The target was an SDR family NAD(P)-dependent oxidoreductase from Thomasclavelia spiroformis.

Target sequence: MEKDVVVLIGAGSIGVACARRIATGKHLIIGDINLKAAKKVEEDLYNAGFETSSIQVDLASRESILNVVKEALKYGNIKNVINAAGVSPSQAPIKKY

Starting binder: MKVTIDDLGDIKITVFKDEDGNTIYILVFTYVPEDDDDEIEVELPEEMKEIIDEEKLKHMLLFQLVVKNLQKGPPPEIIGIFRRKN

Predicted starting complex, target first:
């Protein structure tokens, strides 16, 4: 059984907000040049109930783009690609209430 | 190959302002470039160059081409987020 995949490039607040609107019921792979930023967003969204994974990606590298697509295809067919690279800084950790 | 804004077909552009007053553009398309050995080049009208980052659009088109070559299903919807240059 195949699942729809959403690929987010750029783990900033605008990109994450876009991903949250479309990734319900899908696998969300979170890519960023800073892997730690992607993993933080993965953790936050996992805690919010999303199915996620993370990967380092450098959009200036064709090999990196190929690797992201290959990784995404392990989960299913890619339905959406969100490129938010360079739009905003990485999303800050969600503070306790 | 050369890609123009008209090649993208029925594109959708949404415009809004973030909390700091920056103008944000969201470009949505499903266009898939032809598979060839040449680098993808983008030709934009002058008025669009301040809205659309050419290098970022090239990356999105390359992503679409890589998916075309590896995925058996329909092409994905590409969502590009751009901040206006001041």
């Amino acid at each position: 059984m195949e699942k729809d995949v959403v690929v987010l490039i750029g783990a900033g607040s605008i990109g994450v907000a876009c991903a949250r609107r479309i990734a319900t019921g899908k696998h969300l792979i979170i890519g960023d040049i800073n892997l730690k930023a992607a993993k933080k967003v993965e953790e936050d969204l996992y805690n919010a109930g999303f199915e996620t994974s993370s990967i380092q990606v450098d959009l200036a590298s064709r090999e990196s783009i190929l690797n992201v697509v290959k990784e995404a295809l392990k989960y299913g067919n890619i339905k959406n690609v969100i490129n938010a690279a360079g739009v905003s800084p990485s999303q800050a950790p969600i503070k306790k209430y | 190959m050369k890609v123009t804004i008209d090649d993208l077909g029925d594109i959708k552009i949404t415009v809004f302002k973030d909390e700091d007053g920056n103008t944000i553009y969201i470009l949505v398309f499903t266009y898939v470039p032809e598979d060839d050995d040449d680098e993808i080049e983008v030709e934009l009208p002058e008025e669009m160059k301040e809205i659309i980052d050419e290098e970022k659009l090239k990356h999105m088109l390359l992503f679409q081409l890589v998916v075309k070559n590896l995925q058996k299903g329909p092409p994905p919807e590409i969502i590009g987020i751009f901040r206006r240059k001041n």

All structures and binding effects described here were computed, and none was measured experimentally.

The first step combined the binder mutations Lys56Met and Leu62Tyr, and was predicted to be neutral. Lys56, on the binder's second helix, had hydrogen-bonded to the backbone of target Asn83 and Ala85, while methionine only rested against Ala85. Tyrosine kept leucine's contacts with target Arg62 and Ile65. The starting design remained the running best.

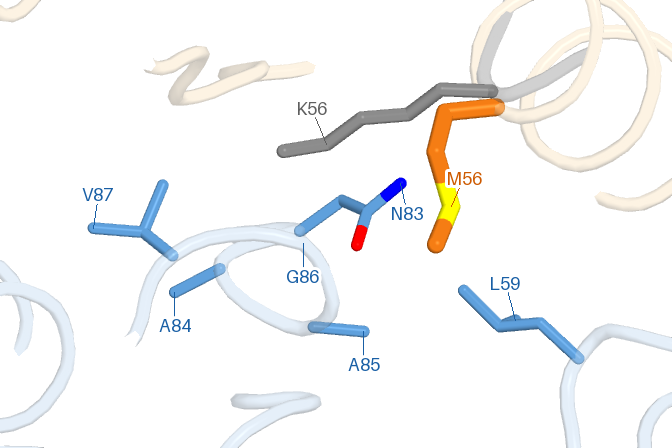
Lys56Met near target Asn83 and Ala85, with the old side chain gray, the new one orange and target residues blue. The close-ups each come from a single predicted structure, whose polar contacts are dashed; the description keeps to bonds found in a majority of the models.

With Leu70Phe and Pro76Trp, the modelled interaction got much weaker. Phenylalanine traded target Val69 for Leu66, Lys70 and Leu73. The binder's loop proline had nestled against target Ile78, Lys79, Asn80 and Val81, but tryptophan reached only Lys79. The added bulk may have spoiled the fit at either site.

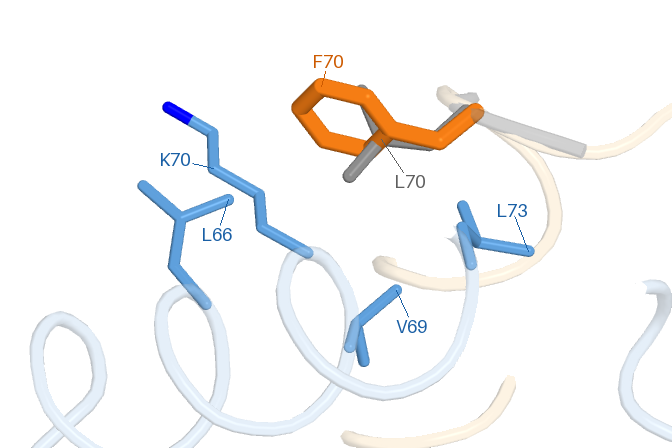
Leu70Phe with target Leu66, Val69, Lys70 and Leu73.

Ile79Ser with Ile81Leu was strongly disfavored by the calculation, which could no longer place the binder reliably. Both isoleucines belonged to a binder strand that paired with the target's backbone, and both lay against target Ile82. Serine's loss of hydrophobic surface was one plausible cause.

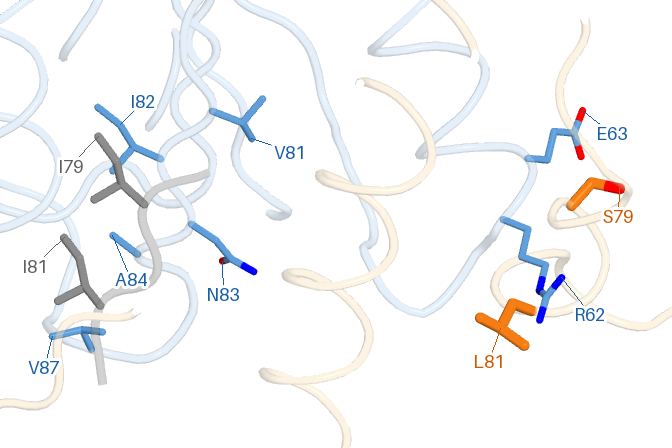
Ile79Ser and Ile81Leu, laid onto the earlier pose, near target Val81, Ile82 and Asn83.

Leu62Lys and Phe63Met left the modelled interaction about as strong as before. Lysine made no lasting contact. Phe63 had sat among target Ile65, Val68, Val69 and Val81, and methionine kept Ile65 and Val81, suggesting that a flexible hydrophobic side chain could serve there.

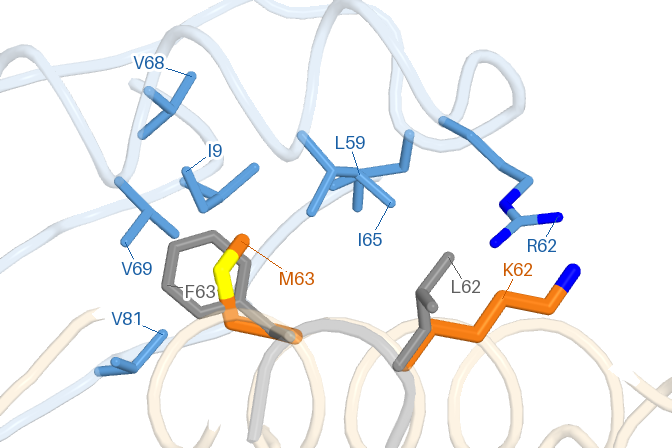
Leu62Lys and Phe63Met with target Arg62, Ile65, Val68, Val69 and Val81.

The next step, Pro76Val plus Ile81Met, was predicted to be neutral. Valine held on to target Ile78 and Lys79. Methionine preserved the backbone bond to target Asn83 and the packing against Ile14, Ile82 and Ala84, while exchanging Val87 for Cys18, another largely nonpolar partner.

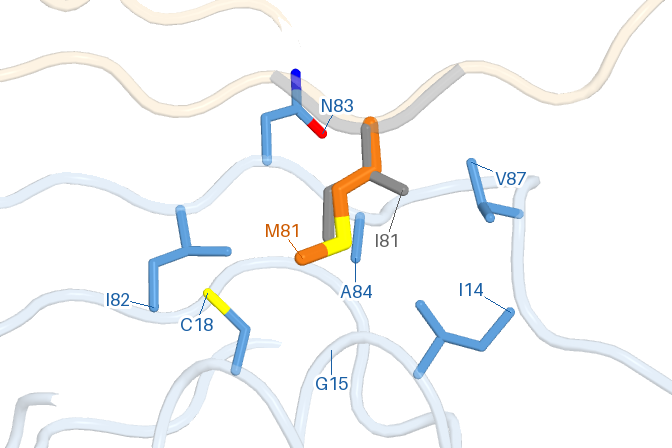
Ile81Met with target Ile14, Cys18, Ile82, Ala84 and Val87.

The calculation was indifferent to Lys56Ala with Leu62Lys. Alanine gave up the hydrogen bonds and merely grazed target Asn83, and the new lysine only brushed target Ile65. Neither original side chain seemed essential.

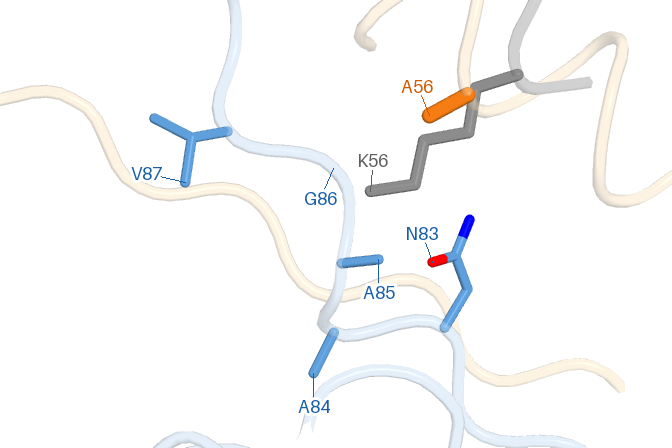
Lys56Ala near target Asn83, Ala84 and Ala85.

Asp10Pro and Ile78Gln were predicted to be beneficial, and this design became the running best. The binder's loop position 10 had no lasting target contact either way, and glutamine lay against target Val81 as isoleucine had. Elsewhere, binder Phe63 gained target Ile9, while binder Lys56 lost its bond to Asn83. These shifts did not clearly explain the gain.

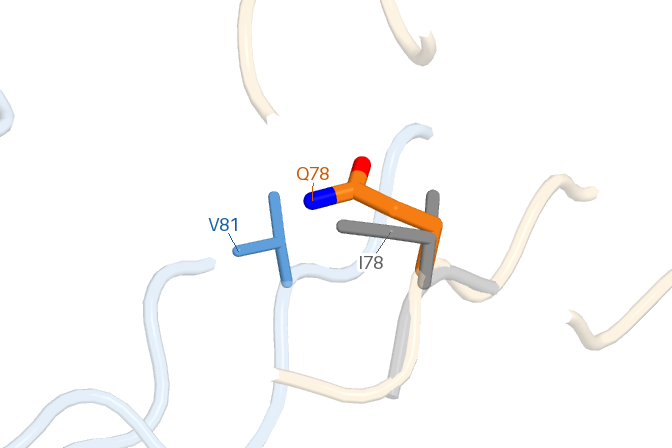
Ile78Gln beside target Val81.

Phe63Tyr together with Ile79Leu made the modelled interaction far weaker, and no dependable binding mode emerged. Tyrosine would have brought a hydroxyl into the nonpolar pocket around target Ile9, Ile65 and Val81, while leucine changed the shape presented to target Ile82. Either could have been responsible.

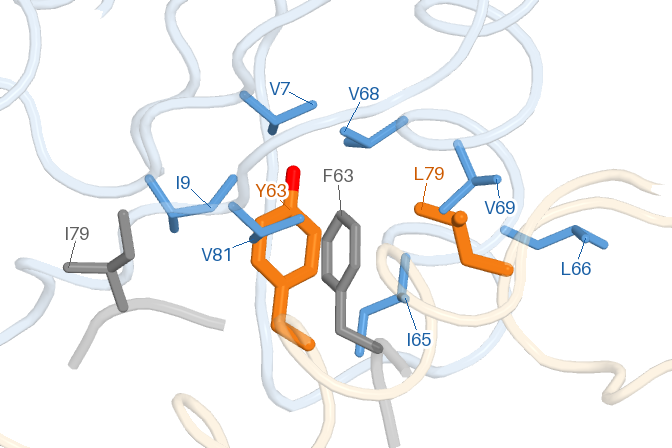
Phe63Tyr and Ile79Leu, laid onto the earlier pose, with target Ile9, Ile65, Val69 and Val81.

For Leu70His and Ile79Arg, the predicted effect was severely deleterious, leaving the binder's placement uncertain. Leucine had touched target Val69, and isoleucine target Ile82. Both replacements were more polar, and arginine's charge may have been especially hard to accommodate.

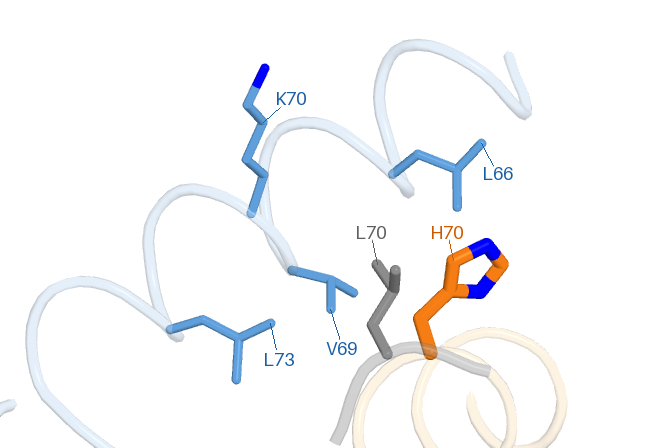
Leu70His near target Leu66, Val69, Lys70 and Leu73.

Phe63Tyr returned alongside Arg83Asp and was heavily disfavored by the calculation, with no trustworthy complex. Binder Arg83 had hydrogen-bonded to target Ser88 and the backbone of Val87, which a short acidic side chain could hardly reproduce. The recurrence cast suspicion on tyrosine without isolating it.

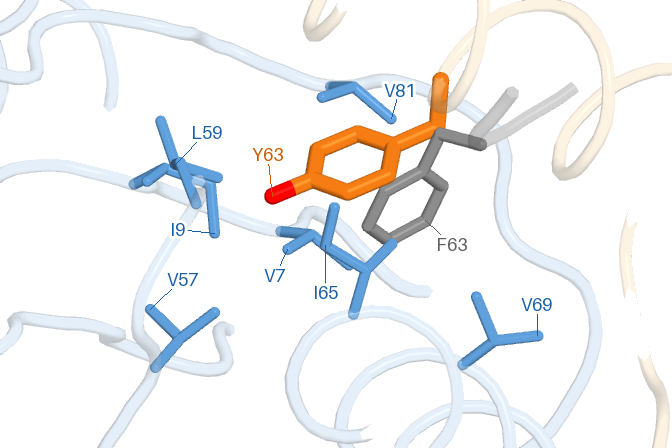
Phe63Tyr among target Val7, Ile9, Ile65, Val69 and Val81.

Pairing Ile79Leu with Lys85Asn weakened the modelled interaction sharply, and the binder found no reliable position. Binder Lys85 had made no lasting contact, so leucine was the likelier cause, perhaps because its branching fitted poorly beside target Ile82.

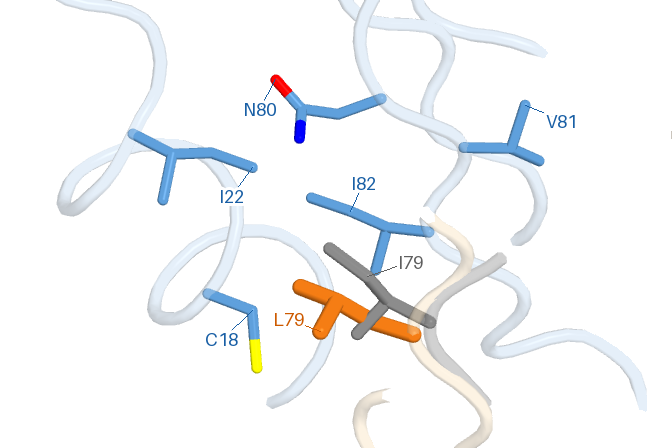
Ile79Leu near target Cys18, Ile22 and Ile82.

Phe63Leu and Gln71Glu came out as neutral in the prediction. Leucine retained target Ile65, Val69 and Val81, so an aromatic ring appeared unnecessary. Glutamate, in the loop after the binder's helix, stopped packing against target Ile78 but kept the hydrogen bond to its backbone.

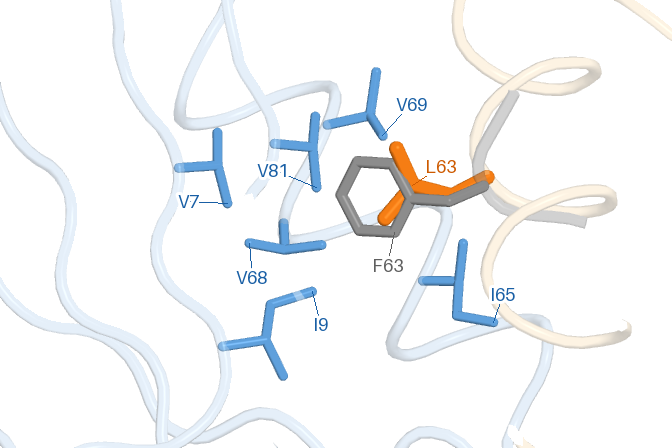
Phe63Leu with target Ile9, Ile65, Val68, Val69 and Val81.

After Leu70Glu and Glu77Val, the modelled interaction was essentially unchanged. The new glutamate still touched target Val69 and added Leu66. Valine lost a hydrogen bond to target Asn80 but maintained the strand pairing with Lys79 and Val81, which depended on backbone atoms.

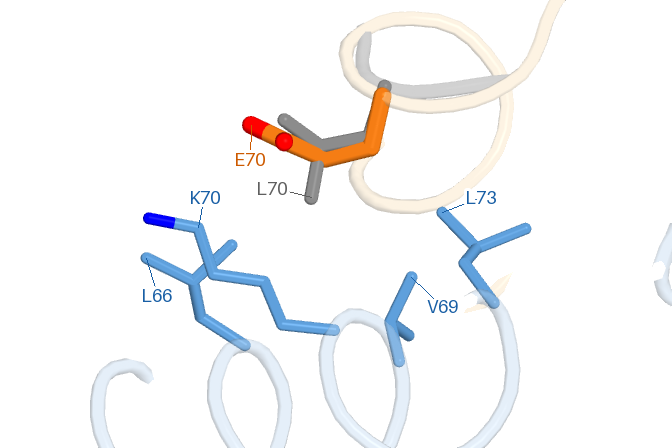
Leu70Glu with target Leu66, Val69, Lys70 and Leu73.

Val66Met with Gln78Glu was predicted to be highly deleterious, and the complex became poorly defined. Binder Val66 had fitted against target Leu66 and Val69, where methionine may have been too long. Alternatively, glutamate's charge may have been unwelcome beside target Val81.

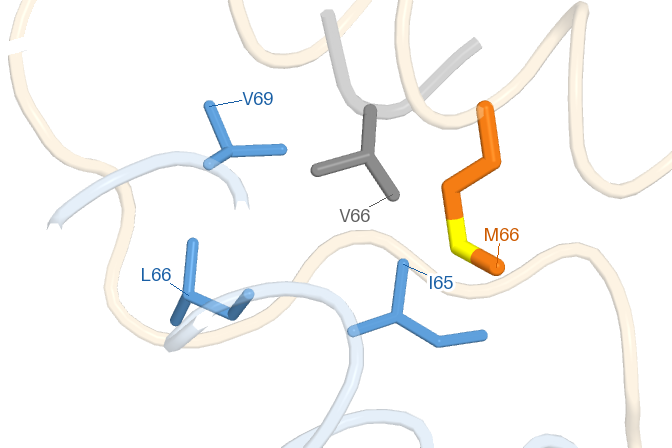
Val66Met against target Ile65, Leu66 and Val69.

With Asp35Asn and Pro75Leu, the modelled interaction got stronger, giving a new running best. Neither loop position held a lasting target contact before or after. However, binder Glu39 gained a salt bridge to target Arg62, binder Val67 reached target Ile78, and binder Lys56 recovered its bond to Asn83, while binder Gln78 left Val81. The benefit was presumably indirect and could not be assigned to either mutation.

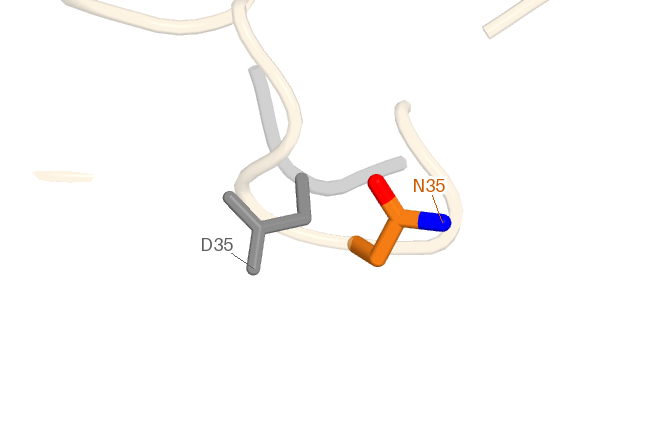
Asp35Asn, with no target residue close enough to be drawn.

Leu70Ser and Lys72Tyr were neither favored nor disfavored by the calculation. Serine only skimmed the target helix around Val69, and tyrosine made a glancing contact with target Asn77 where lysine had made no lasting one. Leucine's packing again looked dispensable.

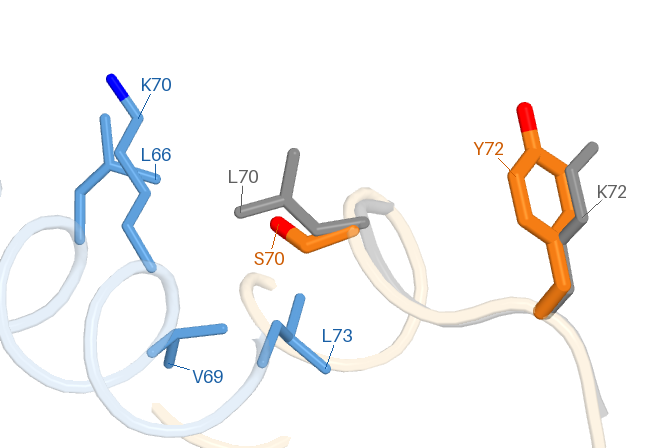
Leu70Ser near target Leu66, Val69 and Leu73.

Glu77Met plus Ile79Met had a neutral predicted effect. Both methionines preserved the strand pairing, although the hydrogen bond to target Asn80 disappeared. Binder Met79 kept target Ile82 and also reached Cys18. Its flexibility may have allowed a fit that leucine could not achieve.

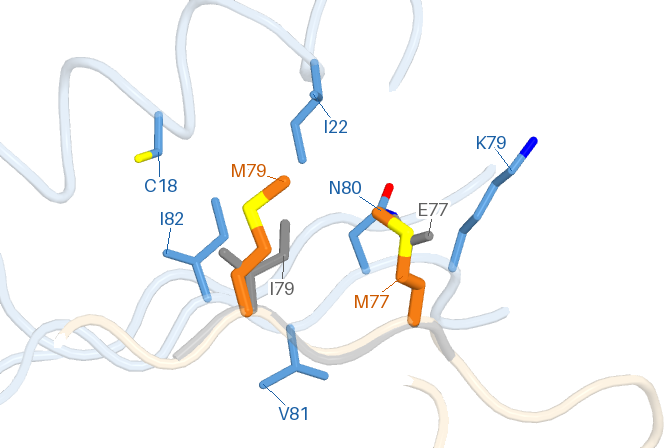
Glu77Met and Ile79Met with target Cys18, Lys79, Asn80, Val81 and Ile82.

The best design overall carried Asp10Pro, Asp35Asn, Pro75Leu and Ile78Gln. Its modelled interaction was much stronger than that of the starting design, and its interface was predicted with confidence.

Final binder: MKVTIDDLGPIKITVFKDEDGNTIYILVFTYVPENDDDEIEVELPEEMKEIIDEEKLKHMLLFQLVVKNLQKGPLPEQIGIFRRKN

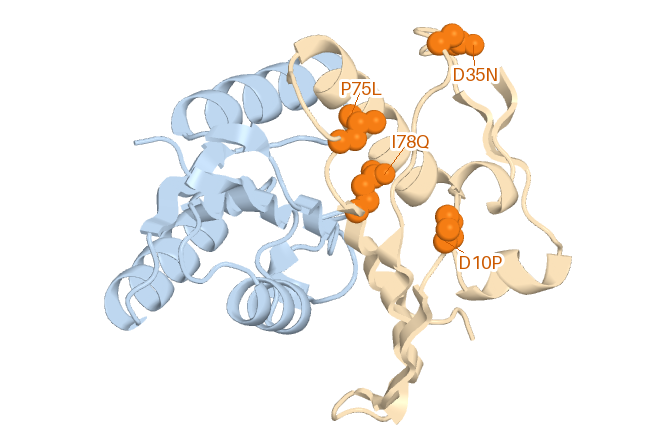
The final complex, with the target pale blue, the binder pale orange and side chains differing from the start as orange spheres.

Taken together, the predictions favored a binder strand whose positions 77, 79 and 81 paired with the backbone of target Lys79, Val81 and Asn83. Binder position 77 accepted varied side chains, whereas 79 and 81 suited isoleucine or methionine against target Ile82. Beside this strand, they favored a helix presenting phenylalanine, leucine or methionine at 63 and valine at 66 to the hydrophobic surface around target Ile65, Val69 and Val81.

At the edges, the best model placed binder Asp38 and Glu39 in salt bridges with target Arg62, and binder Arg83 against the backbone of target Val87. Binder positions 56 and 62 were permissive, and 70 accepted serine or glutamate. The gains came with mutations that added no direct contacts of their own, so the supporting loops also deserved attention.

The calculation disfavored every design with tyrosine at binder position 63, or with serine, leucine or arginine at 79. It also argued for caution with rings at 70, tryptophan at 76, methionine at 66, leucine at 81 and acidic residues at 78 or 83, although each was tested only alongside another mutation.